An aspartate near the end of a helix is the most distinctive residue of this site on the target, 4-oxalocrotonate tautomerase. Around it lie small alanines, leucines, a neighbouring helix bearing charged side chains, and a short loop. The binder is a nanobody, numbered sequentially along its chain rather than by an antibody scheme. All structures here are computed, and every verdict on binding is drawn from those models, not from measurement.

Target sequence: MPIIQVKFATPAPVAPAPKAIAETVVRLTAEILRKRPDLTAVTIDEVPATHWFVAGPSLAEQGKASFFLDIKIVDGTNTKDEKAAYVAAIFAAMADLLGDLHPESYVYVHDVRAEAYGFGGRTQEHRYIAGRLSQAA

Starting nanobody: QVQLQESGGGLVQAGGSLRLSCAGSGRTLSDFMVAWFRQAPGKEREFVSSILRIGNITVYRDSVKGRFTIARDNAANAVYLQMNSLKPEDTAVYYCAARESRSNKAYWGQGTQVTVSS

The two are predicted to dock like this:
Amino acid sequence: MPIIQVKFATPAPVAPAPKAIAETVVRLTAEILRKRPDLTAVTIDEVPATHWFVAGPSLAEQGKASFFLDIKIVDGTNTKDEKAAYVAAIFAAMADLLGDLHPESYVYVHDVRAEAYGFGGRTQEHRYIAGRLSQAA
Amino acid sequence: QVQLQESGGGLVQAGGSLRLSCAGSGRTLSDFMVAWFRQAPGKEREFVSSILRIGNITVYRDSVKGRFTIARDNAANAVYLQMNSLKPEDTAVYYCAARESRSNKAYWGQGTQVTVSS
């Protein structure tokens, strides 16, 4: 059940609605990584383009937008091909939303051990085992 | 370079429906993110709805969600905005805009008037 963090910057005076970004990200996470939308959390932070630097100059100086997306998933639940498709699709969708992206805009897919990751006070390993025991009974 | 032409506006009573069309020429709209904006007199232009190029993902302003539906018709090279349960607050000039992926260049139509009377 992924947690997703998105930071973005644009030199334009009006930023895209955070809800537009969140809905897009949740849909791509469901379609490509096969994660349940009702169990996907997204936080979105806008960073001033004057405070985001790539290769020296700020994004404001370059007239470019950028983002990074950090997603955590349980290790072994997605293939490298699914991750590659997700990285490409997120970049393309953010280009639709933000416009002229700096090519150094990042998508981080973190495989996390099931015992080191959880929500609602339980590890993902606990939830996996409880589900297997319920089905086996 | 794409040219956009809106149509389908008009006068309608509250609770009625209209369907706006954004017809593209010169280029195929399937290569573009397309959005609808509206502007009432004396107000800033505001976002209404968009349809992304990737996956045809649709986005709506909260005040129109559930009442308005955006859709592409690639065969007609057009994008439509179906507007149901119209309210006087929806009265505005509606504009379509198109933008290519990885570009800041936006193309705008001339606008179509929608007037909702009570």
């Amino acid at each position: 059940m992924p947690i997703i963090q998105v930071k973005f910057a644009t030199p334009a005076p009006v930023a895209p609605a955070p809800k537009a970004i969140a809905e897009t990200v949740v849909r791509l996470t469901a379609e490509i990584l096969r994660k349940r939308p009702d169990l996907t959390a997204v936080t979105i932070d806008e960073v001033p383009a004057t405070h985001w630097f790539v290769a020296g100059p700020s994004l404001a100086e370059q007239g470019k937008a950028s983002f990074f997306l950090d997603i955590k998933i349980v290790d072994g639940t997605n293939t490298k091909d699914e991750k590659a498709a997700y990285v490409a699709a997120i970049f393309a969708a953010m280009a639709d939303l933000l416009g002229d992206l700096h090519p150094e805009s990042y998508v981080y897919v973190h495989d996390v051990r099931a015992e080191a990751y959880g929500f609602g006070g339980r590890t993902q390993e606990h939830r996996y085992i409880a589900g297997r025991l319920s089905q086996a009974a | 370079q794409v040219q956009l032409q809106e149509s389908g506006g008009g006068l309608v009573q509250a609770g009625g429906s209209l369907r706006l069309s954004c017809a593209g020429s010169g280029r195929t709209l399937s290569d573009f993110m397309v959005a609808w904006f509206r502007q009432a007199p004396g107000k800033e232009r505001e976002f209404v709805s968009s349809i992304l190029r990737i996956g045809n993902i649709t986005v709506y302003r909260d005040s129109v969600k559930g009442r308005f539906t955006i859709a592409r018709d690639n065969a007609a090279n057009a994008v439509y905005l179906q507007m149901n349960s119209l309210k006087p607050e929806d009265t505005a000039v509606y504009y379509c805009a198109a933008r290519e992926s990885r570009s800041n260049k936006a193309y705008w139509g001339q606008g179509t008037q929608v007037t909702v009377s009570s």

The aspartate is the target's Asp96, which the nanobody meets with Met33 of CDR1, Leu52, Arg53 and Ile54 of CDR2, and Arg99 of CDR3. Each round mutates the working design, the best nanobody so far, and is judged against it.

What does Arg99Tyr do in CDR3?

Prediction: Binding is reduced. Arg99 donates a hydrogen bond to the backbone of the target's Asp96, whereas the tyrosine variant has no reliable modelled position on the target. A long, positive side chain probably suits the exposed carbonyls at a helix end better than a rigid ring does. Arg99 stays.

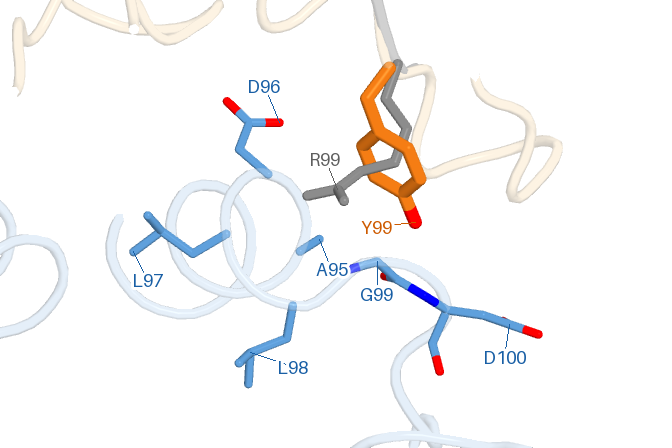
Arg99Tyr, laid onto the earlier pose near the target's Ala95, Asp96 and Asp100, with the old side chain gray, the new one orange and target residues blue. Each close-up shows one of several predicted models, with close polar atoms joined by dashes; the text counts only contacts that most of the models share.

How does the nanobody fare with Gly55Leu in CDR2 and Arg102Asn in CDR3?

Prediction: The pair ranks better. Gly55 has no consistent contact, but leucine reaches the target's Leu28 and Glu31, and the binder's Ile54 gains a contact with Ala89. Asn102 gives up the arginine's packing against the target's Phe91 and only skims Ala95 and the loop from Gly99 to Leu101. Added nonpolar contact is a plausible cause, though the two effects cannot be separated. Both mutations enter the working design.

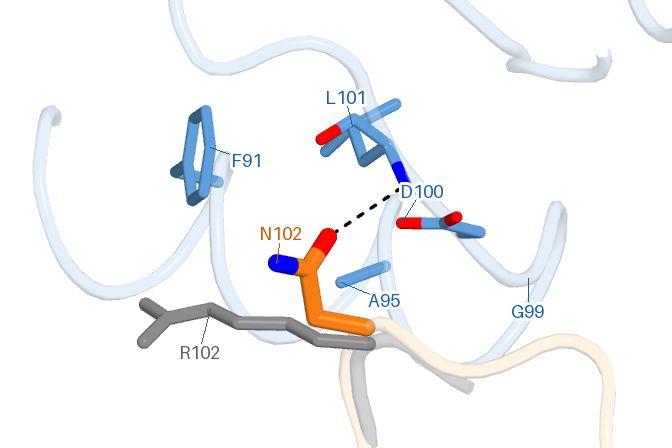
Arg102Asn beside the target's Phe91, Ala95 and Gly99 to Leu101.

What about Ser103Asp, also in CDR3?

Prediction: This mutation is predicted to impair binding. Serine and aspartate alike just graze the target's Gly99 and Asp100, so the contacts offer no explanation. Repulsion between the new carboxylate and Asp100 is one possibility. Serine is kept.

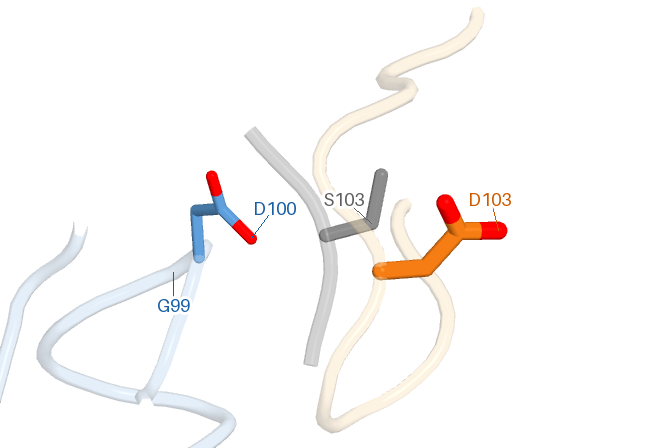
Ser103Asp next to the target's Gly99 and Asp100.

What follows from Leu52Gly together with Leu55Phe in CDR2?

Prediction: The variant ranks far worse. In the working design, Leu52 rests against the target's Asp96 and Leu97, and Leu55 against Leu28 and Glu31. With one side chain removed and the other enlarged, the model finds no convincing placement. This round alone cannot apportion the blame, and neither mutation is kept.

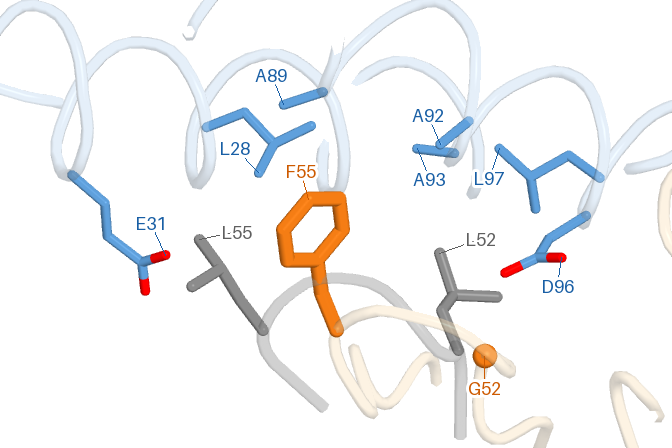
Leu55Phe and Leu52Gly, with the target's Leu28, Glu31, Asp96 and Leu97.

And Leu55Phe on its own?

Prediction: Binding is essentially unchanged. The ring still touches the target's Leu28 and trades Glu31 for Ile32, so either hydrophobic side chain seems to fit. That points to Leu52Gly as the main liability in the previous round. The working design retains Leu55.

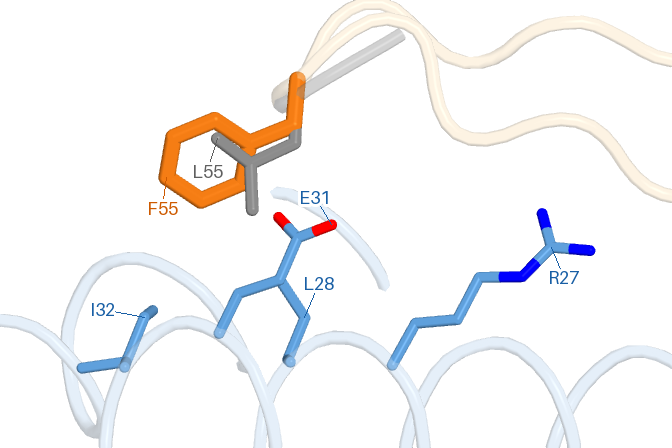
Leu55Phe near the target's Leu28, Glu31 and Ile32.

Where do Ile54Val and Leu55Tyr take CDR2?

Prediction: They are strongly favored by the calculation. Ile54 lies against the target's Ala89 and Ala93; the shorter valine meets Leu28, Ala92 and Ala93, and its backbone hydrogen-bonds to Asp96. Tyr55 keeps the leucine's contacts with Leu28 and Glu31, adds Ile32, and bonds through its backbone to Arg27. A smaller residue beside a broader one may let the loop sit more snugly against both helices. The credit is shared, and both are carried forward.

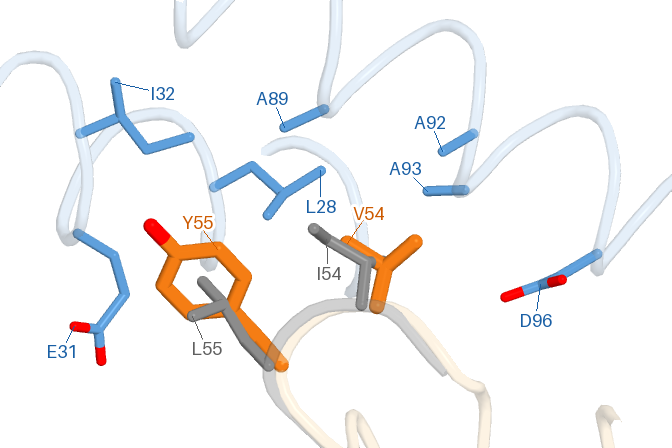
Ile54Val and Leu55Tyr among the target's Leu28, Glu31, Ile32, Ala92, Ala93 and Asp96.

What happens with Val54Phe and Ile57Tyr in the same loop?

Prediction: Binding is greatly reduced. Phe54 adds the target's Ala89 to the valine's contacts, while Tyr57 keeps the isoleucine's hold on Thr24, Arg27 and Leu28 and hydrogen-bonds to Glu31. The binder's Thr58, Ser101 and Asn102 also gain hydrogen bonds. However, its Met33 and Arg53 stop packing against Asp96, and Tyr55 loses Leu28. The rings may push their neighbours out of place, at a cost the new contacts do not repay. Both are discarded.

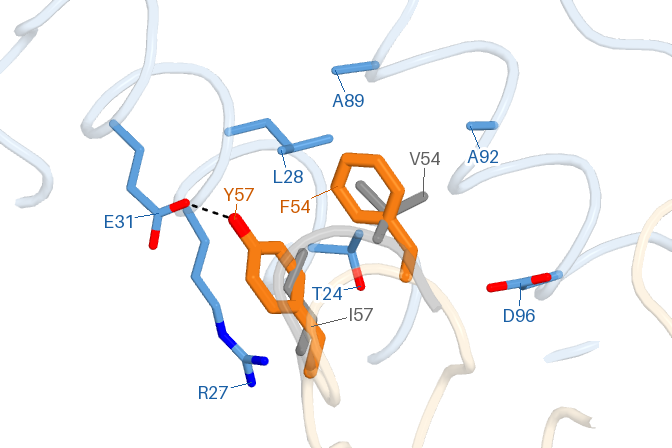
Val54Phe and Ile57Tyr, with the target's Thr24, Arg27, Leu28, Glu31, Ala92 and Asp96.

How do Arg99Thr and Asn102Ile play out in CDR3?

Prediction: The combination is heavily disfavored by the calculation, and its placement is uncertain. In the working design, Arg99 bonds to the backbone of the target's Ala95 and Asp96, while Asn102 makes only glancing contacts. Threonine is probably too short to replace the arginine, although Ile102 may contribute too. Neither is adopted.

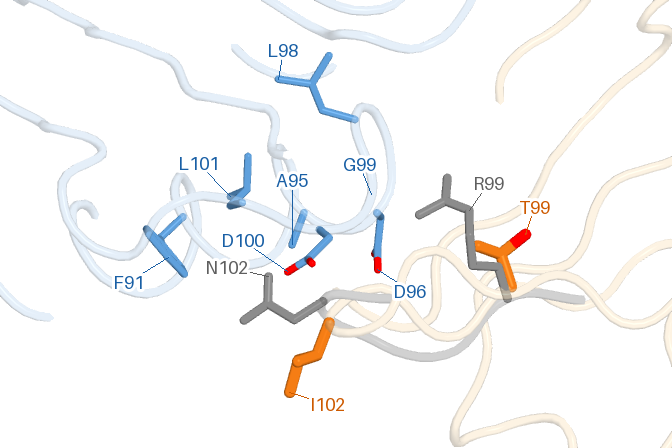
Arg99Thr and Asn102Ile, laid onto the earlier pose near the target's Phe91, Ala95, Asp96 and Leu101.

What is the effect of Tyr55Asp in CDR2 with Ser103Gly in CDR3?

Prediction: Together they are predicted to impair binding severely, and no dependable pose emerges. Tyr55 covers the target's Leu28, Glu31 and Ile32, whereas Ser103 hardly meets the target. Aspartate would strip away that cover and bring a negative charge near Glu31, making it the likelier, though unproven, cause. The working design stands.

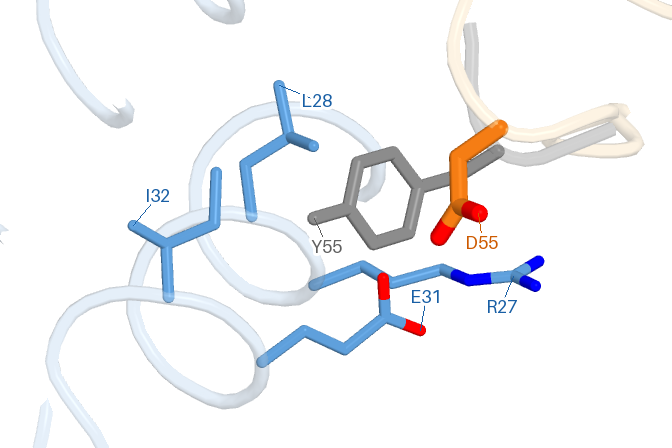
Tyr55Asp beside the target's Arg27, Leu28, Glu31 and Ile32.

What comes of Val54Ile in CDR2 with Ser103Ala in CDR3?

Prediction: This design ranks much worse. Isoleucine touches the target's Ala89 and Ala93 but loses the valine's contacts with Leu28 and Ala92 and its backbone bond to Asp96. Ala103 is as peripheral as serine, and the binder's Asn102 gains a bond to the backbone of Leu101. The losses centre on position 54, hinting that one extra carbon unsettles the fit. Both mutations are dropped.

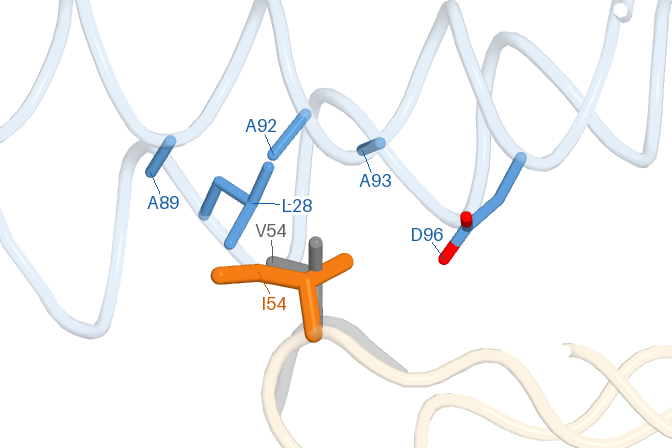
Val54Ile near the target's Leu28, Ala89, Ala92, Ala93 and Asp96.

And if Val54Ile is paired with Asn104Gly in CDR3?

Prediction: Binding is sharply reduced. Ile54 contacts the target's Leu28 and Ala89, without Ala92, Ala93 or the bond to Asp96, although the binder's Leu52 picks up Ala93. Glycine also forfeits Asn104's packing and hydrogen bond with the target's Asp100. Two setbacks sharing Val54Ile suggest that valine fits better beside Tyr55, but neither isolates it. Val54 and Asn104 remain.

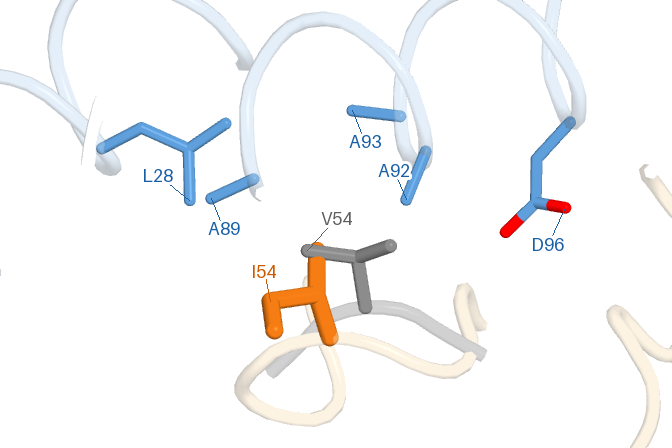
Val54Ile, shown with the target's Leu28, Ala89, Ala93 and Asp96.

How does the design respond to Ile57Glu in CDR2 and Ser101Val in CDR3?

Prediction: It ranks far worse, with no trustworthy model of the complex. Ile57 lies across the target's Thr24, Arg27 and Leu28, and Ser101 just brushes Ala95. Glutamate could in principle pair with Arg27, but would put a charge where nonpolar packing seems useful; valine removes a hydroxyl near the helix end. Either could matter, and neither is retained.

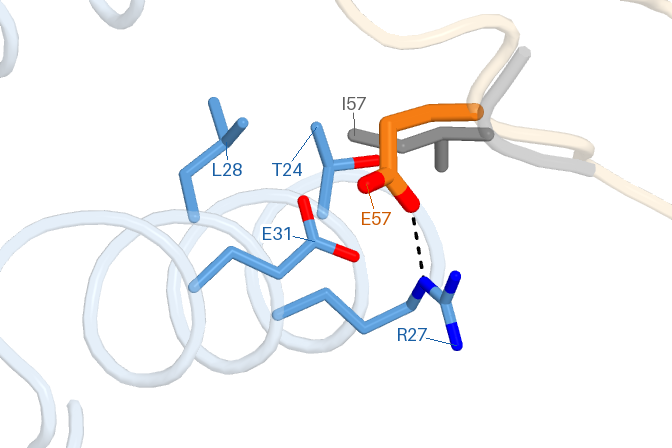
Ile57Glu against the target's Thr24, Arg27, Leu28 and Glu31.

What about Leu52Gly in CDR2 with Ser103Pro in CDR3?

Prediction: The calculation strongly disfavors them and cannot settle on a pose. Glycine has no side chain to replace Leu52 against the target's Asp96 and Leu97, consistent with the earlier round containing this mutation. Ser103 makes little contact, but proline could also distort CDR3. The working design is left as it is.

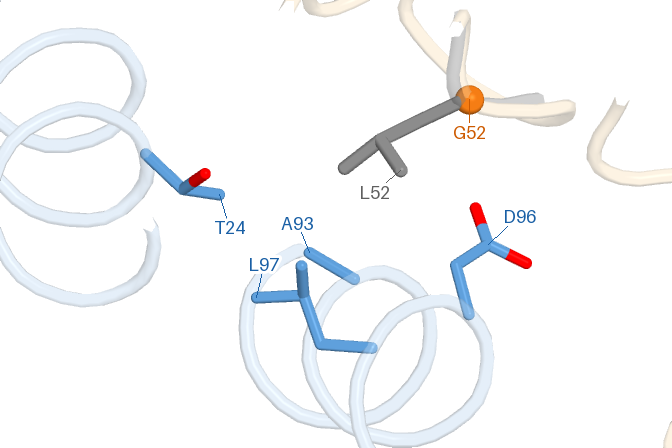
Leu52Gly, laid onto the earlier pose by the target's Ala93, Asp96 and Leu97.

What does Met33Val do in CDR1?

Prediction: It is predicted to improve binding. Valine packs against the target's Asp96 just as methionine does, and the gains appear in CDR3. There Ser101 now hydrogen-bonds to the side chain and backbone of Asp96, and Asn102 to the backbone of the target's Leu101. The compact valine may leave CDR3 room to settle closer. It joins the working design.

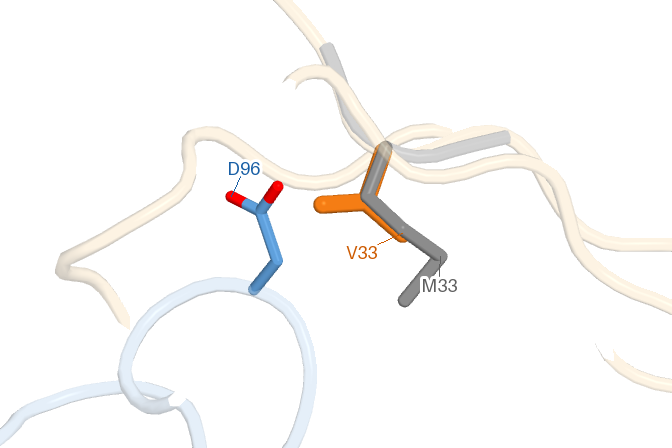
Met33Val next to the target's Asp96.

What results from Asn104Arg and Ala106Tyr in CDR3?

Prediction: Binding is about the same. Asn104 bonds to the backbone of the target's Gly63 and Asp100; arginine bonds to Gly63 and Gly99 and packs against Pro11, Leu98 and Gly99. Position 106 makes no lasting contact either way. The binder's Ser101 gains contacts with Ala95 and Asp100, but Arg99, Ser101 and Asn102 lose bonds to the backbone of Ala95, Asp96 and Leu101, respectively. Gains and losses appear to cancel, and the mutations are not kept.

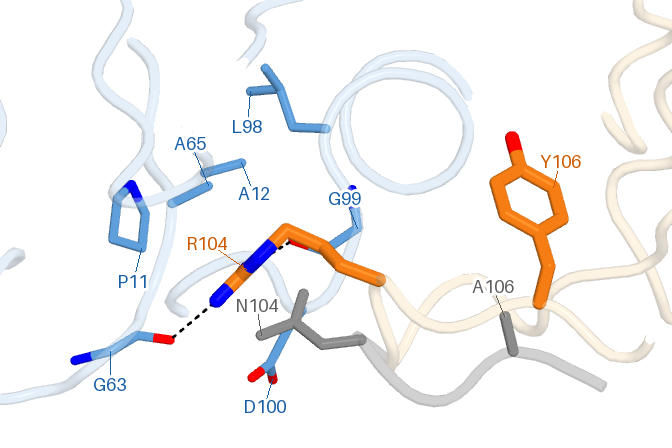
Asn104Arg and Ala106Tyr, with the target's Pro11, Gly63, Leu98, Gly99 and Asp100.

The best design overall carries Met33Val, Ile54Val, Gly55Tyr and Arg102Asn. Its predicted binding is far better than that of the start, and its interface is modelled with confidence.

Final nanobody: QVQLQESGGGLVQAGGSLRLSCAGSGRTLSDFVVAWFRQAPGKEREFVSSILRVYNITVYRDSVKGRFTIARDNAANAVYLQMNSLKPEDTAVYYCAARESNSNKAYWGQGTQVTVSS

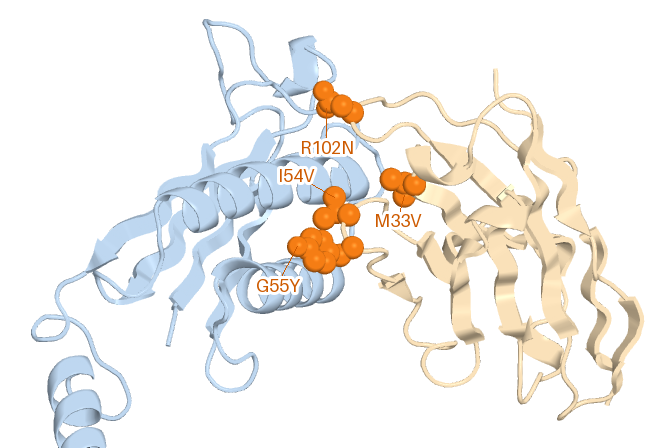
The whole final complex, with the target pale blue, the binder pale orange and side chains that differ from the start as orange spheres.

What does this target want from a binder?

The predictions favor surrounding the target's Asp96 with both packing and hydrogen bonds: a compact Val33, a hydrophobic Leu52, a salt bridge from Arg53, and donors at Arg99 and Ser101. Against the two helices, they favor a small valine at binder position 54 beside a broad tyrosine at 55, with Ile57 covering the target's Thr24, Arg27 and Leu28. Polar Asn102 and Asn104 reach the backbone of the target's loops, and position 104 appears to tolerate arginine as well.

The predictions argue against tyrosine at binder position 99 and aspartate at 103. With less certainty, since these mutations come in pairs, they also disfavor glycine at 52, anything larger than valine at 54, acidic residues at 55 or 57, tyrosine at 57 and threonine at 99. Added contacts seem to be of little help when they displace those already around the target's Asp96.